# Reading a Helical Binder Against a Tryptophan-Centred Site

A tryptophan is the most distinctive residue of this site: a broad, flat, aromatic surface that three side chains of the starting binder lay against. The target is the IrrE N-terminal-like domain-containing protein from Bacillales, and the binder is a 79-residue minibinder built from helices.

Target sequence: MKLSYTPTPLETWISHFYKQLGIKTPEELDEHRIARSLGIHLFYKEIPSMAYEFGRFKSITIDKRLPSLVQREHFYHELCHILRHSGRQLMMPAAFRELQEWDARNFTRYAALPLHMLKNYDYKQPEILDILSEQFKVTPELCSDRLLRIKSKLSCNPIRFIS

Starting binder sequence: GLSERVRRKLAEKRPIFEGVLMVLGSPEFLEAYMKILPTIDDVIEHMAEPFEDLLTPEEYEELKRELKRRAEETIRRAQ

Folding the sequences together gives this model.
Amino acid sequence: MKLSYTPTPLETWISHFYKQLGIKTPEELDEHRIARSLGIHLFYKEIPSMAYEFGRFKSITIDKRLPSLVQREHFYHELCHILRHSGRQLMMPAAFRELQEWDARNFTRYAALPLHMLKNYDYKQPEILDILSEQFKVTPELCSDRLLRIKSKLSCNPIRFIS
Amino acid sequence: GLSERVRRKLAEKRPIFEGVLMVLGSPEFLEAYMKILPTIDDVIEHMAEPFEDLLTPEEYEELKRELKRRAEETIRRAQ
């Protein structure tokens, strides 16, 4: 499978963000490095994961009771809330909260498995999900979901270029 | 407006679609998304993405045009 679709705006933003940080490979994806660059305090505690913002103070707490791969996914999920949804979720109509949670799930897929890091894998091998999970330190389920969405976009490439 | 066919397909993800319309109708929420997405076209592509799997490419472009029209009206009213 060759990854030749037009990146989404968020995928493009994430690629540029990681490039500015010098993050080029999956081994360089480090939650502490990312949090520091954004001025976000990162904590690991035995409570449900959450994002918090008050004035200029921003923090992400990750539930350390979770498996490490799930903790990684929670980091990206809460990061999205800091970047895009900051403090408004509980005060909003249910439809807006549904959009924000879809947004956070989508952001998690793109930030954890960035398109620019996915180009050098053999997607036909049967172990591909386990390989991606090990390399990017996220669950095989997230990897599967990411690949399914990429496959859907590859099916639409000619039509997207016509518009 | 959106064609009836597109509207029926969007109903499958109604809460998300209602959220999209709320964002594009609010200058404050729209501005929040523009903090990390540099152009209005980028924001519209992002807002349409949840529905891409429900629509033909032509219907997807129809959706994006309508969302952009709404966002531009919101920006105009806020100026």
């Amino acid at each position: 499978m060759k990854l030749s679709y037009t990146p989404t705006p968020l995928e493009t933003w994430i690629s540029h963000f990681y490039k500015q940080l010098g993050i080029k490979t999956p081994e360089e994806l480090d939650e502490h490095r990312i949090a520091r660059s954004l001025g976000i305090h990162l904590f690991y505690k035995e409570i449900p994961s959450m994002a918090y913002e008050f004035g200029r103070f921003k923090s992400i707490t990750i539930d350390k009771r979770l498996p490490s791969l799930v903790q990684r996914e929670h980091f990206y999920h809460e990061l999205c809330h800091i970047l895009r949804h900051s403090g408004r979720q509980l005060m909003m109509p249910a439809a807006f909260r549904e959009l924000q949670e879809w947004d956070a799930r989508n952001f998690t897929r793109y930030a954890a498995l960035p398109l620019h890091m996915l180009k050098n894998y053999d997607y036909k091998q049967p172990e591909i999900l386990d390989i991606l999970s090990e390399q990017f330190k996220v669950t095989p389920e997230l990897c599967s979901d990411r690949l399914l969405r990429i496959k859907s976009k590859l099916s639409c490439n000619p039509i997207r270029f016509i518009s | 407006g959106l064609s009836e066919r597109v509207r029926r397909k969007l109903a499958e993800k109604r809460p998300i679609f209602e959220g999209v319309l709320m964002v594009l109708g609010s200058p404050e929420f729209l501005e929040a998304y523009m903090k990390i997405l540099p152009t209005i076209d980028d924001v519209i592509e992002h807002m349409a993405e949840p529905f891409e799997d429900l629509l033909t490419p032509e219907e997807y472009e129809e959706l994006k045009r309508e969302l952009k029209r709404r966002a531009e009206e919101t920006i105009r009213r806020a100026q």

That tryptophan is W102 of the target. In the starting design the binder's I16 (helix 2), E49 and P50 (both helix 4) rested on it. Nearby, the binder's V20, V23 and F29 covered the target's L99 and F96, while L37 reached P9. Polar contacts framed this greasy core: the binder's E49 formed a salt bridge with K153 and hydrogen bonds with N106 and Y110, and H46 hydrogen-bonded to R84 and D103.

Every structure and every outcome below is a computer prediction; none was measured in an assay. Each step changed the reference, meaning the best design so far, and a variant became the new reference only if it was predicted to bind better.

## Helix 2 beside E98 and W102

Step 1 was P15S/I16N, and computed binding went down, so the starting design stayed the reference. P15 had touched the target's E98 and I16 had covered W102. The variant's complex could not be modelled with confidence, so its new contacts are unknown. Placing a polar asparagine where a greasy side chain had met tryptophan is a likely cost, though the pair cannot be separated.

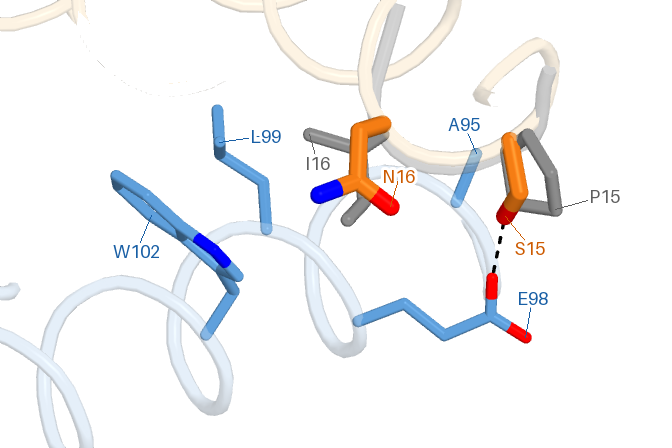
P15S/I16N, with the old side chains in gray, the new ones in orange and the target's A95, E98, L99 and W102 in blue. Throughout, dashed lines are the polar contacts of just the one model drawn; the text goes by what most predictions agree on, which may be fewer bonds.

Step 2, P15A/E49Q, was inferior to the reference by the score and was set aside. Glutamine is close to glutamate in size but carries no charge, so it could not keep E49's salt bridge with the target's K153. That loss may explain the result, but P15A changed too, and the model gave no reliable placement for either side chain.

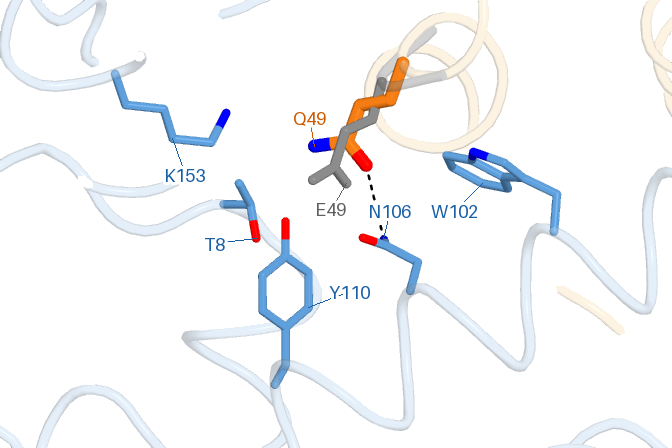
E49Q beside the target's T8, W102, N106, Y110 and K153.

In step 3 the replacements were I16N/E61I, which were predicted to impair binding; the reference did not change. E61, on helix 5, had no steady contact with the target, whereas I16 sat on W102. Suspicion therefore falls on the polar asparagine, as in step 1, without proof from a single replacement.

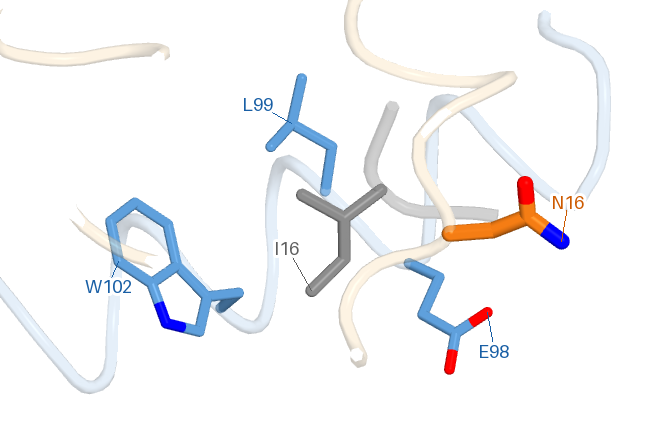
I16N beside the target's E98, L99 and W102.

Step 4 brought P15V/Y33M, and the variant was expected to have reduced affinity, leaving the reference in place. P15 had touched E98, and Y33 on helix 3 had made only light contact with the target's R84, L99 and D103. With no trustworthy pose for the variant, the contacts do not show which replacement mattered.

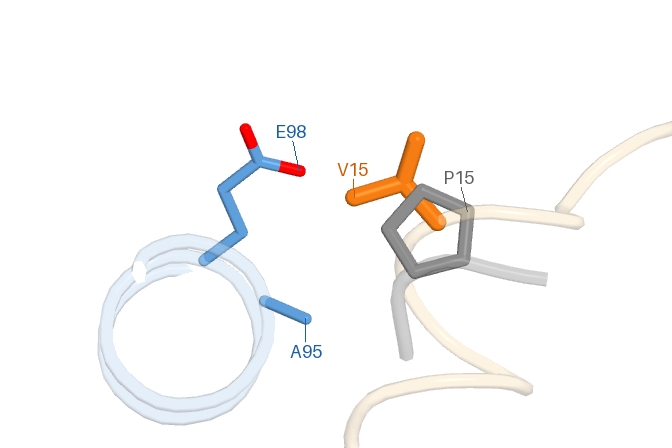
P15V beside the target's A95 and E98.

## Acidic side chains near K153 and A95

Step 5 was E52D, and computed binding stayed about level, so the reference was kept. E52 on helix 4 had formed salt bridges with both K153 and R160 of the target; the shorter aspartate kept only the one with K153. The R160 contact seems to have counted for little in the prediction.

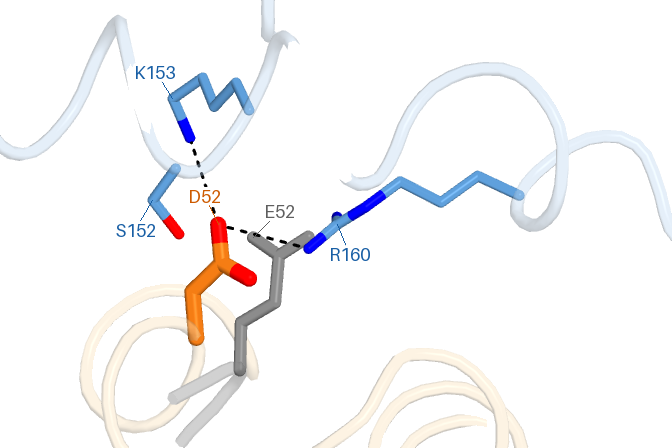
E52D beside the target's S152, K153 and R160.

Step 6, E18D, was neither superior nor inferior by the score, and it was not carried forward. This helix 2 residue only grazed the target's A95 before and after. The charge was also unchanged, so a flat result is unsurprising.

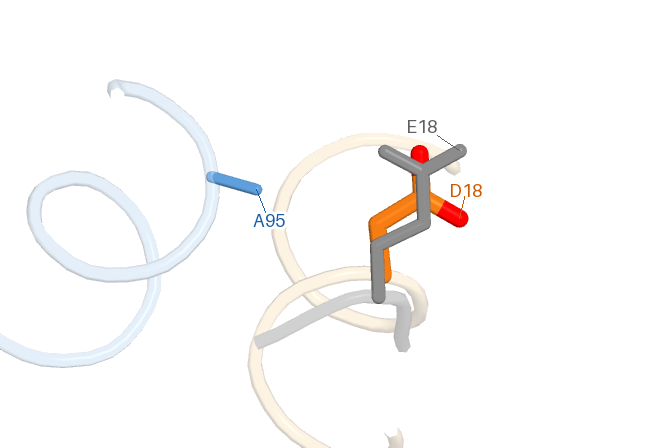
E18D beside the target's A95.

## From W102 across to F96

Step 7 was P50M, which was predicted to impair binding, and the reference stood. P50 on helix 4 had rested on W102. Methionine is also nonpolar, so greasiness alone did not preserve the prediction; its longer, more flexible side chain may have suited the spot less well. The variant's pose was too uncertain to check.

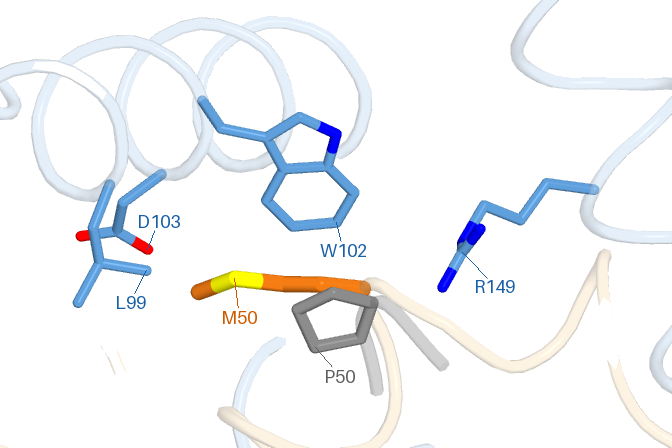
P50M beside the target's L99, W102, D103 and R149.

In step 8 the replacements were V23F/F29W, and the pair was expected to hurt, so neither was kept. V23 had lain on the target's F96, and F29 on F96 and M92. Both new side chains are larger, and crowding is a plausible reason, but the uncertain model leaves that open.

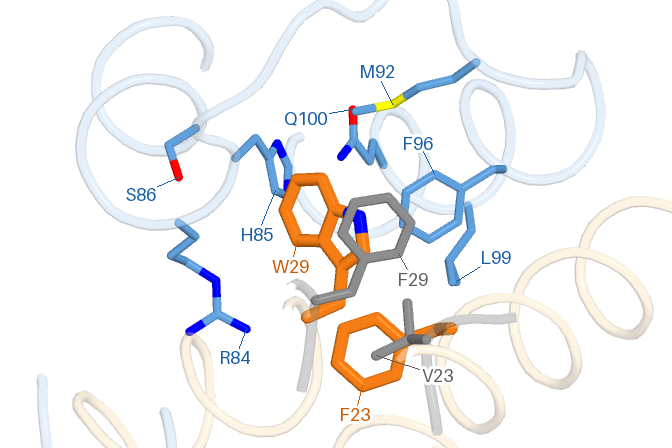
V23F/F29W beside the target's R84, H85, S86, M92, F96, L99 and Q100.

Step 9, I16L/I36E, sent computed binding down and left the reference as it was. I16 had met W102, and I36 on helix 3 had touched the target's R84. Leucine stayed greasy, and glutamate brought a negative charge near a positive arginine, so simple chemistry does not explain the drop. Nor does the variant's unreliable pose.

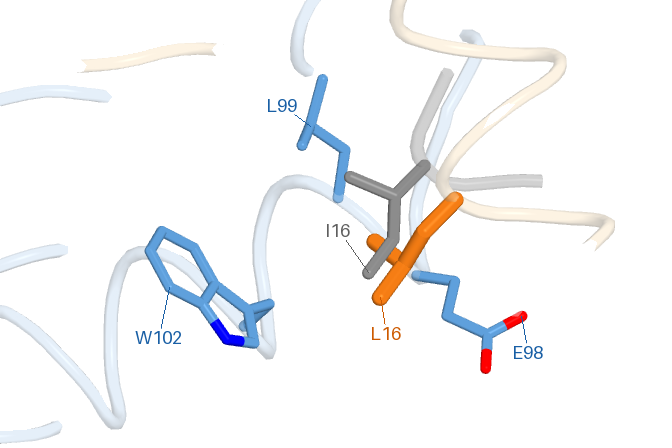
I16L beside the target's E98, L99 and W102.

Step 10 was I16E/E49W, inferior to the reference by the score and not adopted. One replacement put a charge where a greasy side chain had covered W102; the other removed the charge that had paired with K153. Either loss could have contributed, and the step does not divide them.

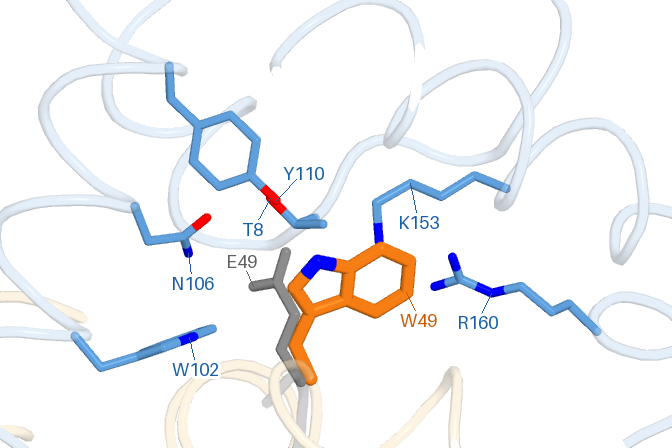
E49W laid onto the earlier design's pose, beside the target's T8, W102, N106, Y110, K153 and R160.

Step 11, F29I, was expected to leave affinity about the same, and the reference was retained. Isoleucine kept the contact with F96 but gave up the one with M92. Apparently a smaller greasy side chain could serve here about as well as the aromatic ring.

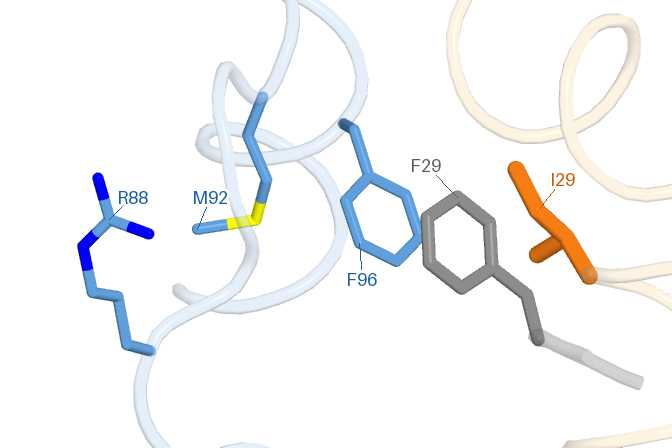
F29I beside the target's R88, M92 and F96.

Step 12 combined V20F/E49L, and the result was predicted to be poorer binding, so the reference held. V20 had rested on L99, and E49 had made its salt bridge and hydrogen bonds. Leucine can do neither of those jobs, which is one likely cause; the bulkier phenylalanine may be another.

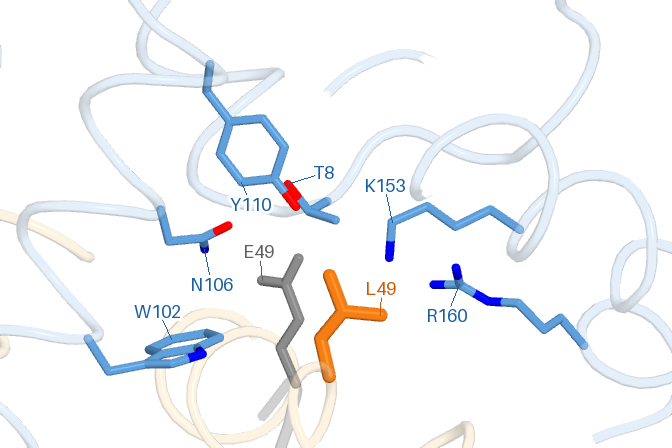
E49L laid onto the earlier design's pose, beside the target's T8, W102, N106, Y110, K153 and R160.

## The P9 and L10 edge

Step 13 was L37F, and computed binding went up, making this variant the new reference. Residue 37, in the loop before helix 4, kept its contact with the target's P9, now through a larger aromatic surface. The binder's H46 also gained contact with L10. That added greasy contact may account for the gain.

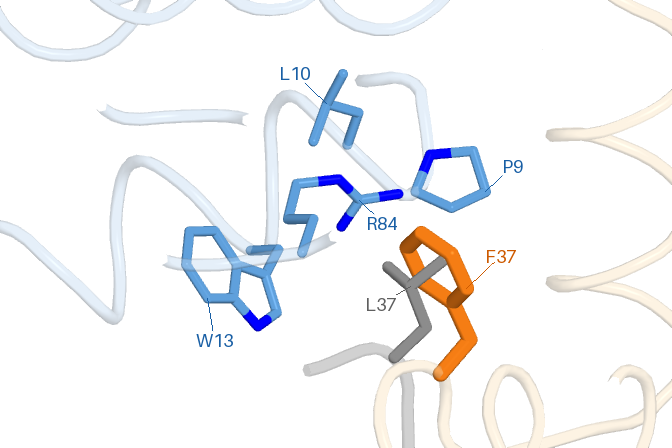
L37F beside the target's P9, L10, W13 and R84.

Step 14 applied H46K/P50M to that design and was expected to reduce affinity greatly; the reference kept F37 and was otherwise untouched. H46 had touched L10 and hydrogen-bonded to D103, and P50 had covered W102. P50M had already scored worse alone, so H46K may have added to the damage, but it was never tested by itself.

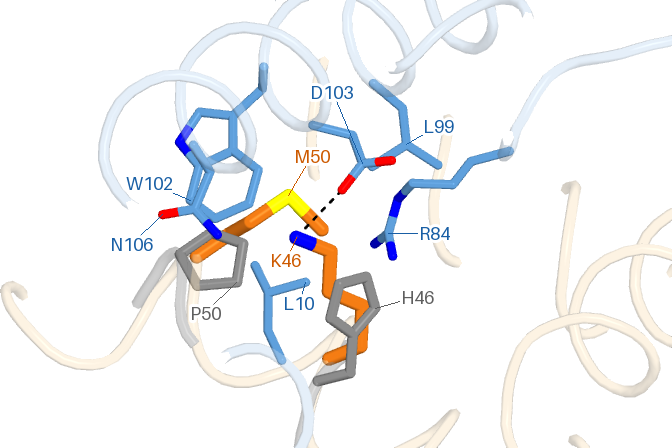
H46K/P50M beside the target's L10, R84, L99, W102, D103 and N106.

## Back to helix 2 and the F96 patch

Step 15 was P15V/F29L, superior to the reference by the score and carried forward. V15 kept the contact with E98 and added one with A95, while L29 stayed on F96. The binder's E49 also gained contact with T8. Extra greasy contact at A95 may have helped, though the credit belongs to the pair. Since P15V had also been part of the poorer step 4, its effect evidently depended on what accompanied it.

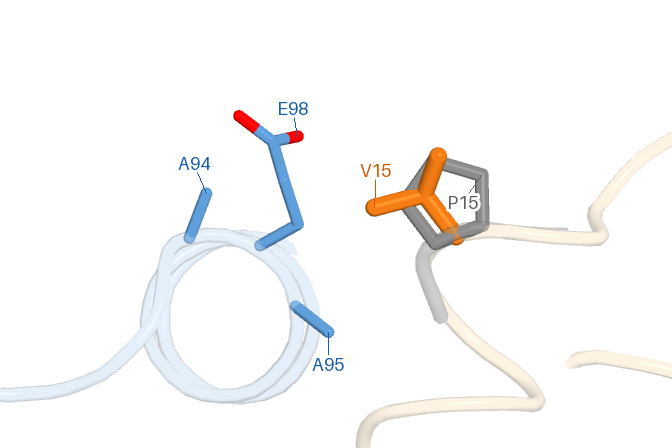
P15V beside the target's A94, A95 and E98.

Step 16, V20Y, was predicted to impair binding, and V20 remained in the reference. Tyrosine still touched L99, and M22 gained contact with F96. Elsewhere, however, V15 lost A95, F37 lost R84 and H46 lost its hydrogen bond to D103. The larger side chain may have shifted the binder enough to disturb these neighbours.

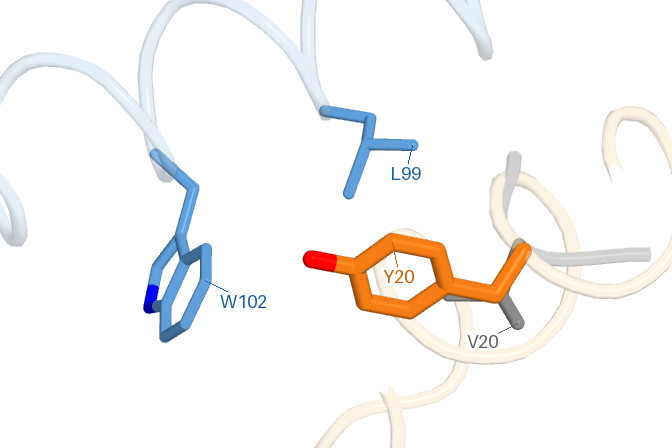
V20Y beside the target's L99 and W102.

## Charge partners at K153 and R84

Step 17 was E49A, and computed binding fell steeply; the reference kept E49. Alanine still touched W102, but the salt bridge with K153, the hydrogen bonds with N106 and Y110, and the contact with T8 all vanished. F37 also lost R84, and H46 lost L10. With only one replacement made, the loss traces to E49, most likely to its charge and polar contacts.

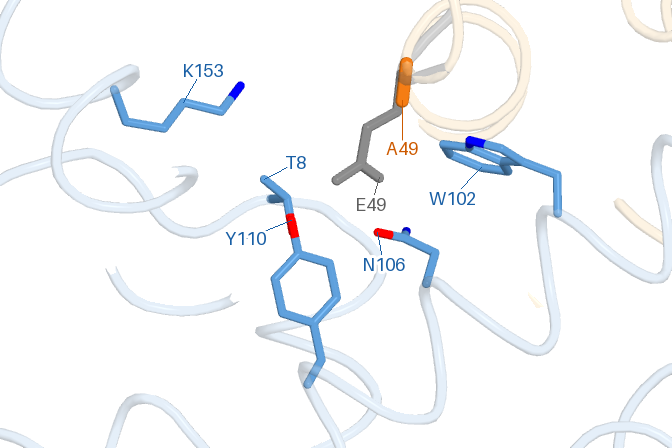
E49A beside the target's T8, W102, N106, Y110 and K153.

Step 18, I36D, was predicted to improve binding and became the reference. I36 had only brushed W13 and R84, whereas D36 formed a salt bridge with R84, pairing opposite charges. F37 gained contact with L10, and E49 lost its contact with T8, evidently a bearable loss.

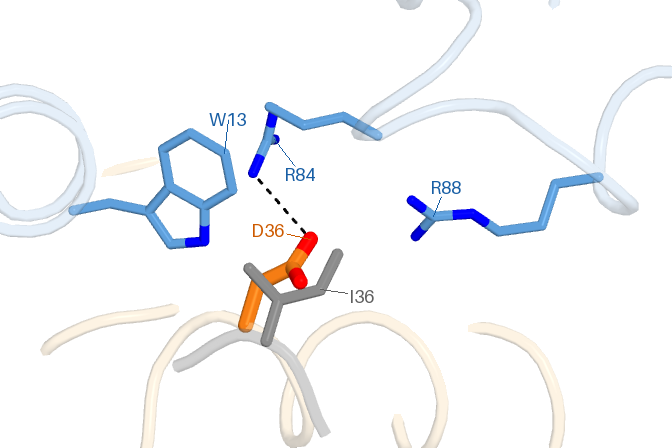
I36D beside the target's W13, R84 and R88.

## The finished interface

The last variant was the overall best, predicted to bind far better than the starting design. It carried P15V, F29L, I36D and L37F, and its interface was modelled with confidence.

Final binder sequence: GLSERVRRKLAEKRVIFEGVLMVLGSPELLEAYMKDFPTIDDVIEHMAEPFEDLLTPEEYEELKRELKRRAEETIRRAQ

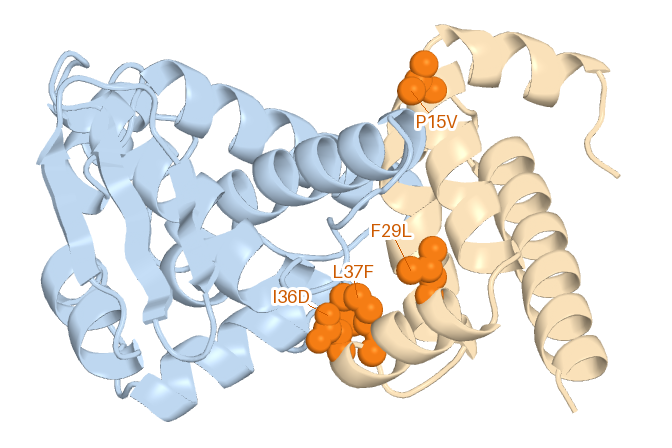
The whole final complex, with the target in pale blue, the binder in pale orange and the side chains that differ from the start as orange spheres.

## What this target wants from a binder

The predictions favor a greasy core with well-placed charges around it. Against W102, they favor keeping I16 and P50: P50M scored worse alone, while every replacement of I16 scored worse in company, so that lesson is less certain. At position 20, compact valine is favored over tyrosine on L99, and probably over phenylalanine. Position 29 needs a greasy side chain on F96 and need not be aromatic; isoleucine held level, and leucine was part of an improvement. Valine at position 15 can suit A95 and E98, but only in the right company.

Position 49 calls for glutamate, which answers K153, N106 and Y110 together; its removal was the clearest single loss. Aspartate at position 36 suits R84, although glutamate there came with a poorer result alongside I16L. Phenylalanine at position 37 suits P9 and L10. H46 is best kept, with some doubt, for its contacts with L10, R84 and D103. What to avoid is polarity or charge against W102, extra bulk on L99, and the loss of negative charge facing K153.